An aspartate sits in a loop just past the end of a helix in our target, a bacterial thioredoxin-dependent peroxiredoxin. Both chains of an antibody Fv meet over it, and we will rank a series of variants of that Fv. Every structure and every effect on binding here is a computed estimate, presumably reasonable but never measured.

The target: MALKEGDKAPDFTLPGDDGKPLSLKKLRGKKIVLYFYPKDDTPGCTKEACGFRDSYAALKRKKVEVIGVSKDSVERHARFKEKYDLPFPLVSDEGGEAIQAYGVWKKKSLYGRSFMGIERSTFLIDEKGVLRGIWRKVKVGGHVEEVEAAIKAL

The starting Fv: VH: QVQLVQSGAEVKKPGSSVKVSCKASGGTFDDNKINWVRQAPGQGLEWMGGIISFFDITNYAQKFQGRVTITADKSTSTAYMELSSLRSEDTAVYYCARGADRKVGYGISRDVWGQGTTVTVSS VL: QSVLTQPPSASGTPGQRVTISCSGSSSNIENRIVNWYQQLPGTAPKLLIYDNNQRPSGVPDRFSGSKSGTSASLAISGLQSEDEADYYCAAYDDSLNSRVFGGGIKLTVL

Folding the sequences together gives this model.
Amino acid sequence: MALKEGDKAPDFTLPGDDGKPLSLKKLRGKKIVLYFYPKDDTPGCTKEACGFRDSYAALKRKKVEVIGVSKDSVERHARFKEKYDLPFPLVSDEGGEAIQAYGVWKKKSLYGRSFMGIERSTFLIDEKGVLRGIWRKVKVGGHVEEVEAAIKAL
Amino acid sequence: QVQLVQSGAEVKKPGSSVKVSCKASGGTFDDNKINWVRQAPGQGLEWMGGIISFFDITNYAQKFQGRVTITADKSTSTAYMELSSLRSEDTAVYYCARGADRKVGYGISRDVWGQGTTVTVSS
Amino acid sequence: QSVLTQPPSASGTPGQRVTISCSGSSSNIENRIVNWYQQLPGTAPKLLIYDNNQRPSGVPDRFSGSKSGTSASLAISGLQSEDEADYYCAAYDDSLNSRVFGGGIKLTVL
């Protein structure tokens, strides 16, 4: 069944960009913006990450943590963070555990050819681990502002 | 080979602004970050901020937030750093630097630095 | 004063191995990539080590980097007179939301 608002966010423990395990359930007491993106250091993914970076001080004041997830390796995440000065953790999900649990691994089509990939998505999770916002097929322009507005309405 | 050529030395009064240019020759900036780093006389290196002109993305060191503006002109392959409300402590050599080219599965070349621009702030 | 601490100076003789240290914290070295820069007298700095322990093309293999916990090290084997320079460690610091250089260490070749 597809996740909906009011569902408990699926827990995971996966390596972050620093090589250390990041456990979603250990972040209770904070609001979490958990976003899934296709690949480090590509135009759309870079703009999305930098958009959250530019809002990060304001989000931290509201006790909001930002977490990015892709299938990129820990080493690629570390390079992506360094290149763009990203202040929030990036989770390496090479095995697809969190990607599958959140239903973001989708068949995609480009020039008549199909392949599997991450559908850009964002999940707003409250302090108790409950989904309070779900954005699928995210278009990057204006997205960070939409998420900020949803946080304010909580 | 890309070279970074910076504008010439400047003498400024306290309270004024300075704008240093950094022009790439033999190439473009592409998606490489252009960093600005300064070095006061006899002191170490201090990062000020950077720009990735392809995406028009900037980041500034917290210390300089509100005083520094970093821009780029893609048509001329030139980056700019403007520092306002100058004080004597801003006397330094200002460098621009293009980060090393990082491609998965390829070797990495050394970074490229401009020659430096001396800015002297005195009354 | 930098959050990355380096001794102010070091020295060695040609052919010796020297190790240059850099001390930080969990907000920088422990959880972030460490780079090293060499600055020869009167010149701009140059990247010497990236991604903790990798060399850019053109950097001799007698330069090596490592890190453990909150500390990083640069080792120079087979010391040569042209290695006389200032050496800086660098990393992003999460608390400062800024890239930071160490205070620098002047290496003298005797």

The prefixes H: and L: mark the binder's heavy and light chains, and unprefixed residues belong to the target. Numbering is sequential along each chain, with no antibody scheme.

Our aspartate is Asp85, initially contacted by H:Lys33, H:Asn59, L:Tyr92 and L:Arg99. The preceding helix presents Ala78, Arg79, Lys81, Glu82, Lys83 and Tyr84. Each variant is built on and compared with the baseline, the best design so far.

Is the H:K33Y variant a better binder than the starting baseline?

Result: No, it is predicted to be poorer. In CDR-H1, H:Lys33 forms a salt bridge with Asp85, which neutral tyrosine cannot do. The variant has no reliable pose, so the lost charge pair is an inferred cause.

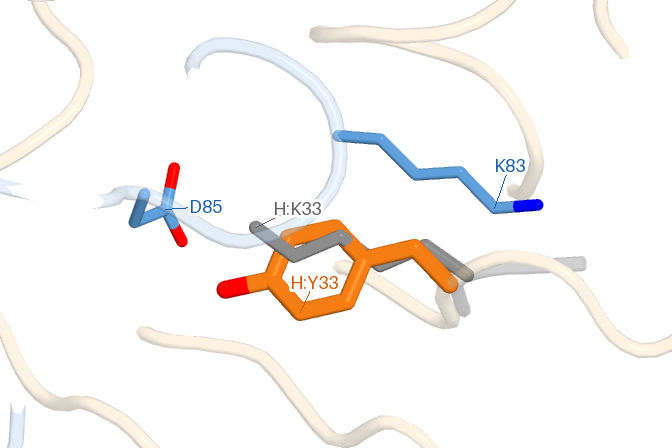
H:K33Y is overlaid on the baseline pose, with the old side chain gray, the new one orange, and the target's Lys83 and Asp85 blue. Dashes in these pictures mark polar contacts in a single prediction; a bond that most other predictions lack is treated as absent in the text.

Might L:R32F + L:Y92H be expected to bind more poorly?

Result: Yes, poorer binding is expected. In the baseline, L:Arg32 of CDR-L1 hydrogen-bonds to the Leu86 backbone, and L:Tyr92 of CDR-L3 rests against Asp85. With two substitutions and uncertain new contacts, we cannot assign the blame.

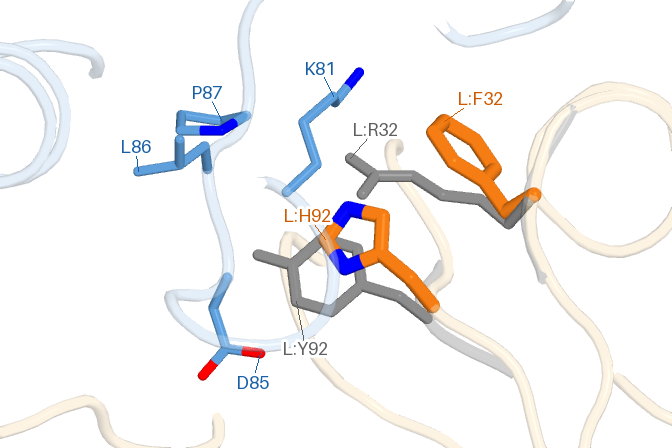
L:R32F + L:Y92H is overlaid on the baseline pose near Lys81, Asp85, Leu86 and Pro87.

Up, down or flat: how does L:N31D affect binding?

Result: Down, by prediction. L:Asn31 in CDR-L1 hydrogen-bonds to Lys20, so you might expect aspartate to make a salt bridge. Perhaps nearby Asp18 repels it, though the variant cannot be placed well enough to tell.

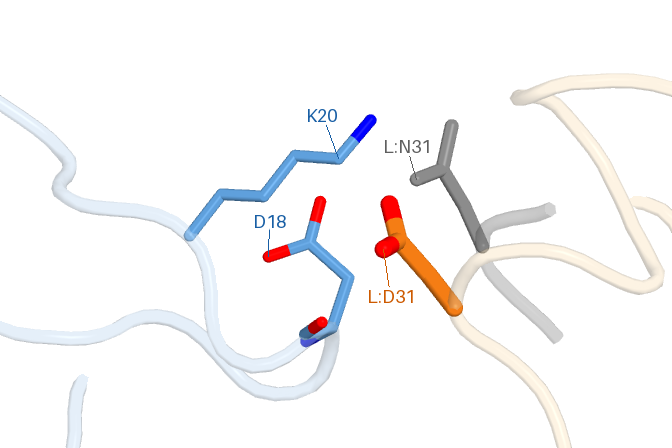
L:N31D is overlaid beside Asp18 and Lys20.

What is the expected outcome of H:D31N?

Result: Probably diminished binding. H:Asp31 in CDR-H1 pairs with Lys83 but also lies near the like-charged Asp41. The amide's position is uncertain; presumably losing the salt bridge costs more than easing the repulsion returns.

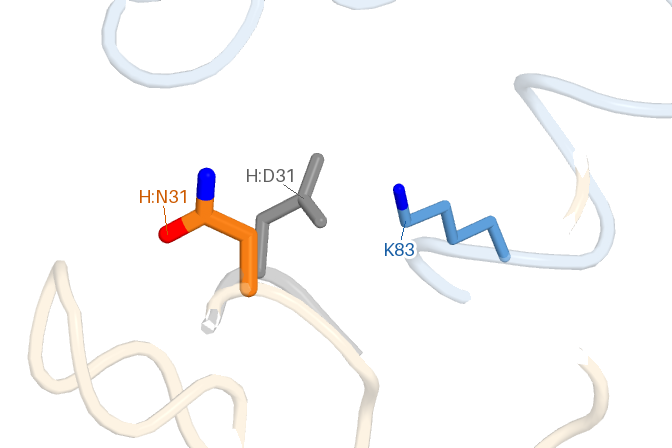
H:D31N is overlaid beside Lys83.

Would swapping the baseline for H:F55S + H:R102E improve our binder?

Result: No, a predicted setback. H:Phe55 in CDR-H2 nestles against Pro43, Thr46 and Tyr84, while H:Arg102 in CDR-H3 pairs with Glu82, close to Arg79. No dependable pose emerges. Either shrinking the nonpolar surface or reversing the charge could be responsible.

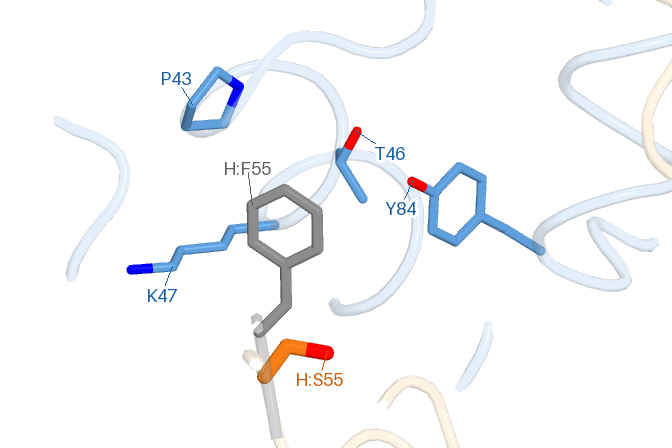
H:F55S is overlaid among Pro43, Thr46, Lys47 and Tyr84.

Where does L:R32K land relative to the baseline?

Result: Below it in predicted binding. Lysine keeps the positive charge, so charge alone seems insufficient. Arginine's longer, forked side chain may reach the Leu86 backbone better, although lysine's contacts are unresolved.

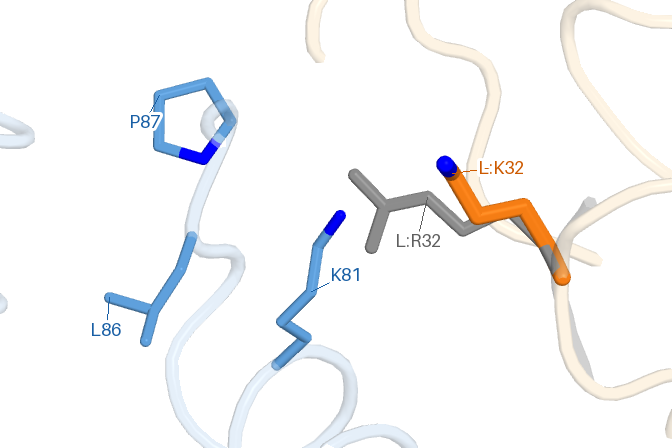
L:R32K is overlaid near Lys81, Leu86 and Pro87.

Is the L:R32N variant a better binder than the baseline?

Result: No, it is modelled as poorer. Asparagine removes a positive charge near Lys81, but is probably too short for the bond to Leu86. Its pose is uncertain, yet both single substitutions here suggest that arginine's shape matters.

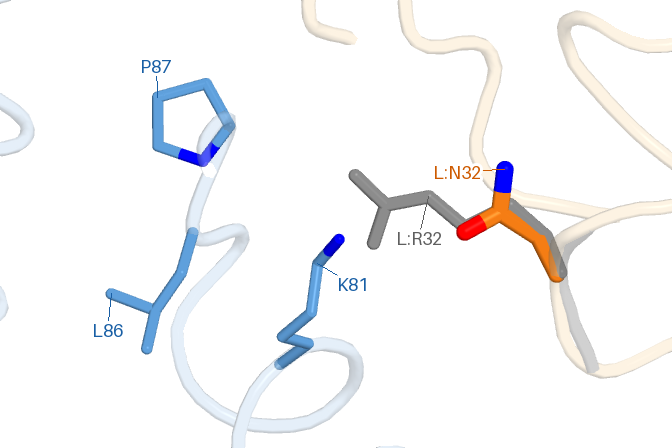
L:R32N is overlaid near Lys81, Leu86 and Pro87.

Might L:I33P weaken binding?

Result: Yes, weaker binding is expected. L:Ile33 in CDR-L1 lies against Ala78 and Glu82 on the helix. Proline could reduce that packing or bend the loop, but we have no trustworthy structure to say which.

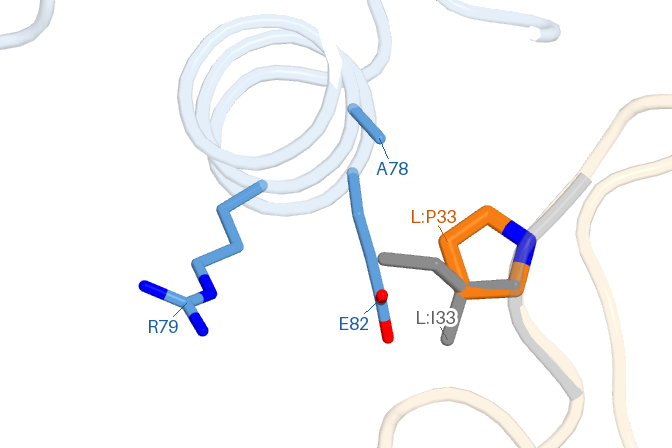
L:I33P is overlaid against Ala78, Arg79 and Glu82.

Does L:I33W + L:D94N send binding up, down or nowhere?

Result: Up, by prediction, and both substitutions enter the baseline. L:Trp33 keeps the contacts with Ala78 and Glu82, extends to Arg79 and adds a backbone hydrogen bond with Glu82. In CDR-L3, L:Asn94 touches Pro87, whereas the aspartate had no steady partner.

Elsewhere, L:Arg32 gains packing and a hydrogen bond at Lys81, and H:Phe55 reaches Thr42. L:Glu30 and L:Asn31 lose their bonds to Lys20, and L:Asn35 its bond to Glu82. Broader coverage of the helix plausibly outweighs these losses, but neither substitution can take sole credit.

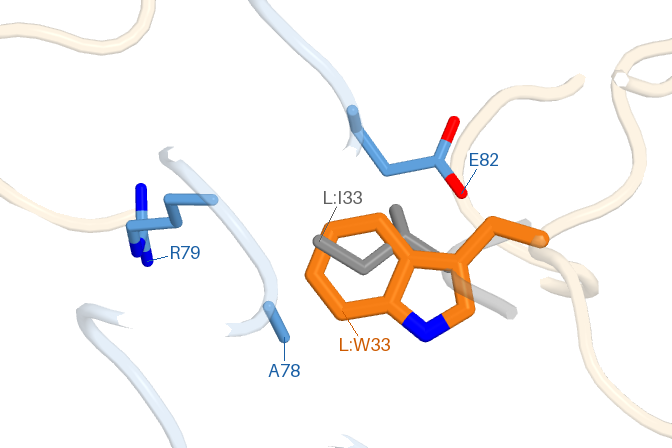
L:I33W is shown with Ala78, Arg79 and Glu82.

What should we expect from H:K33P + H:I52D?

Result: Probably greatly diminished binding. H:Lys33 pairs with Asp85, and H:Ile52 in CDR-H2 leans on Lys83 and Tyr84. The variant's arrangement is unclear, but removing a salt bridge, constraining a loop and putting charge into a packed spot could all contribute.

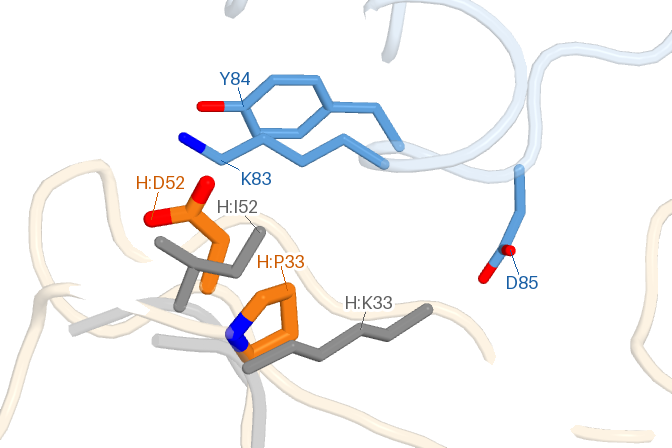
H:K33P + H:I52D is overlaid near Lys83, Tyr84 and Asp85.

Would adopting H:Y106V improve our binder?

Result: No, it is predicted to be a lateral change, and the baseline stays. H:Tyr106 in CDR-H3 only grazes Arg79, and valine makes no lasting contact, so there is apparently little to lose.

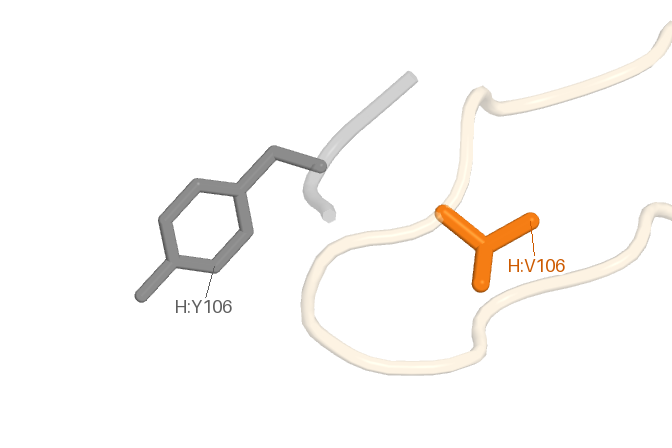
H:Y106V is shown with the old binder laid onto the new pose and no target residue close enough to draw.

Where does H:I57R + L:W33R land relative to the baseline?

Result: Below it, as computed. H:Ile57 in CDR-H2 contacts Thr46, Cys50 and Tyr84; arginine keeps only Cys50 and approaches the like-charged Lys47. L:Arg33 holds on to Glu82 and gains a salt bridge with Glu75, but gives up Ala78 and Arg79, while L:Asp51 now sits near the acidic Glu75. One new charge pair seemingly cannot repay the combined repulsion and lost packing.

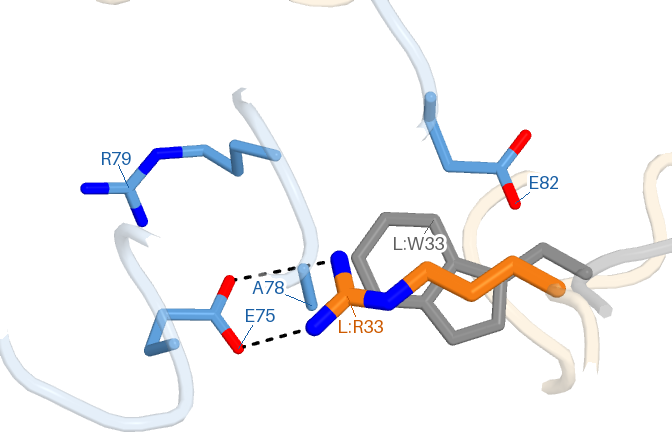
L:W33R is shown with Glu75, Ala78, Arg79 and Glu82.

Is the L:N97L variant a better binder than the baseline?

Result: Yes, it is predicted to be far better, and it becomes the baseline. L:Asn97 in CDR-L3 hydrogen-bonds to the Arg53 backbone. Leucine instead settles against Tyr56, Ala57 and Pro87, while L:Asn94 leaves Pro87. This largely nonpolar patch probably rewards being covered more than it rewards one hydrogen bond.

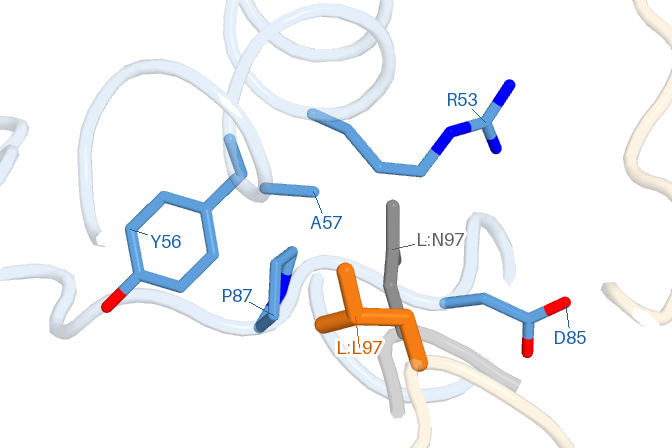
L:N97L is shown with Arg53, Tyr56, Ala57, Asp85 and Pro87.

Might L:N31S be expected to bind more poorly?

Result: No, it is expected to bind far better, and we carry it forward. In this baseline L:Asn31 only brushes Asp18 and Lys20, and serine just skims Asp17 and Asp18. These faint contacts do not explain so large a gain.

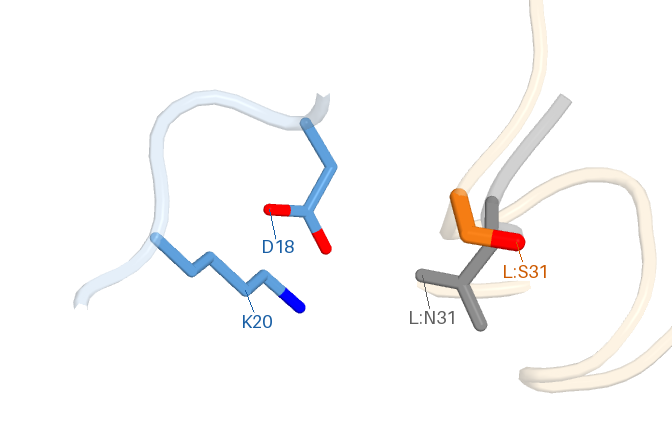
L:N31S is shown with Asp18 and Lys20.

Up, down or flat: what does H:G105K + L:Y92N do to binding?

Result: Down, as modelled. Neither H:Gly105 in CDR-H3 nor its replacement steadily touches the target. L:Tyr92 covers Asp85 and Pro87 and hydrogen-bonds to the Asp85 backbone. Asparagine trades all this for a bond to Glu82, and L:Arg99 loses both its Asp85 salt bridge and its bond to the Glu82 backbone. That points toward the light-chain substitution, though the pair does not isolate it.

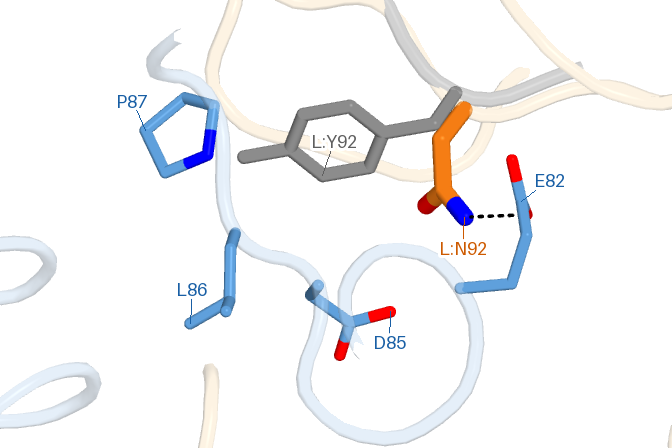
L:Y92N is shown with Glu82, Asp85, Leu86 and Pro87.

What is the expected outcome of H:N59L?

Result: Probably unchanged binding, so the baseline stands. H:Asn59 in CDR-H2 rests on Arg53 and hydrogen-bonds to Asp85. Leucine touches both without that bond, and H:Ile52 loses contact with Lys83. Packing may roughly compensate here.

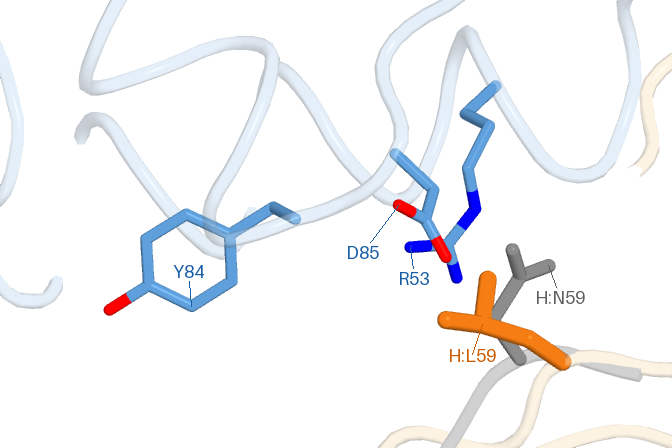
H:N59L is shown with Arg53, Tyr84 and Asp85.

The best design overall carries L:N31S + L:I33W + L:D94N + L:N97L. It is predicted to bind far better than the start, with a confidently modelled interface.

Its sequence: VH: QVQLVQSGAEVKKPGSSVKVSCKASGGTFDDNKINWVRQAPGQGLEWMGGIISFFDITNYAQKFQGRVTITADKSTSTAYMELSSLRSEDTAVYYCARGADRKVGYGISRDVWGQGTTVTVSS VL: QSVLTQPPSASGTPGQRVTISCSGSSSNIESRWVNWYQQLPGTAPKLLIYDNNQRPSGVPDRFSGSKSGTSASLAISGLQSEDEADYYCAAYDNSLLSRVFGGGIKLTVL

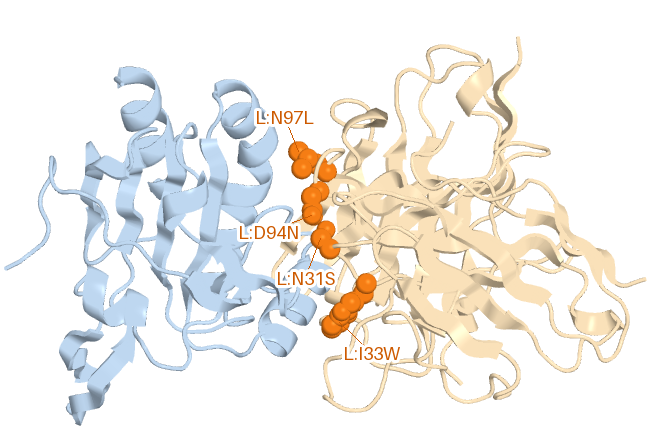
The whole final complex is shown with the target pale blue, the binder pale orange and the side chains that differ from the start as orange spheres.

So what does this target want? The predictions favor complementary charges at the end of its helix: H:Lys33 and L:Arg99 for Asp85, L:Arg99 and L:Arg32 for Glu82, and H:Asp31 for Lys83. Both arginines also hydrogen-bond to the target's backbone.

Around those charges, they favor nonpolar and aromatic cover. The clearest case is L:Leu97 on Tyr56, Ala57 and Pro87. L:Trp33 along the helix, L:Tyr92 over Asp85 and Pro87, and H:Ile52, H:Phe55 and H:Ile57 around Tyr84 fit the pattern, though their evidence comes from paired substitutions. Small, neutral L:Ser31 is strongly preferred for unclear reasons, while H:Asn59 tolerates leucine and H:Tyr106 tolerates valine.

The predictions argue against neutralizing the CDR-H1 salt bridges, replacing L:Arg32 even with lysine, placing aspartate near Asp18, putting proline at position 33 of either chain, and trading broad packing for a lone polar contact.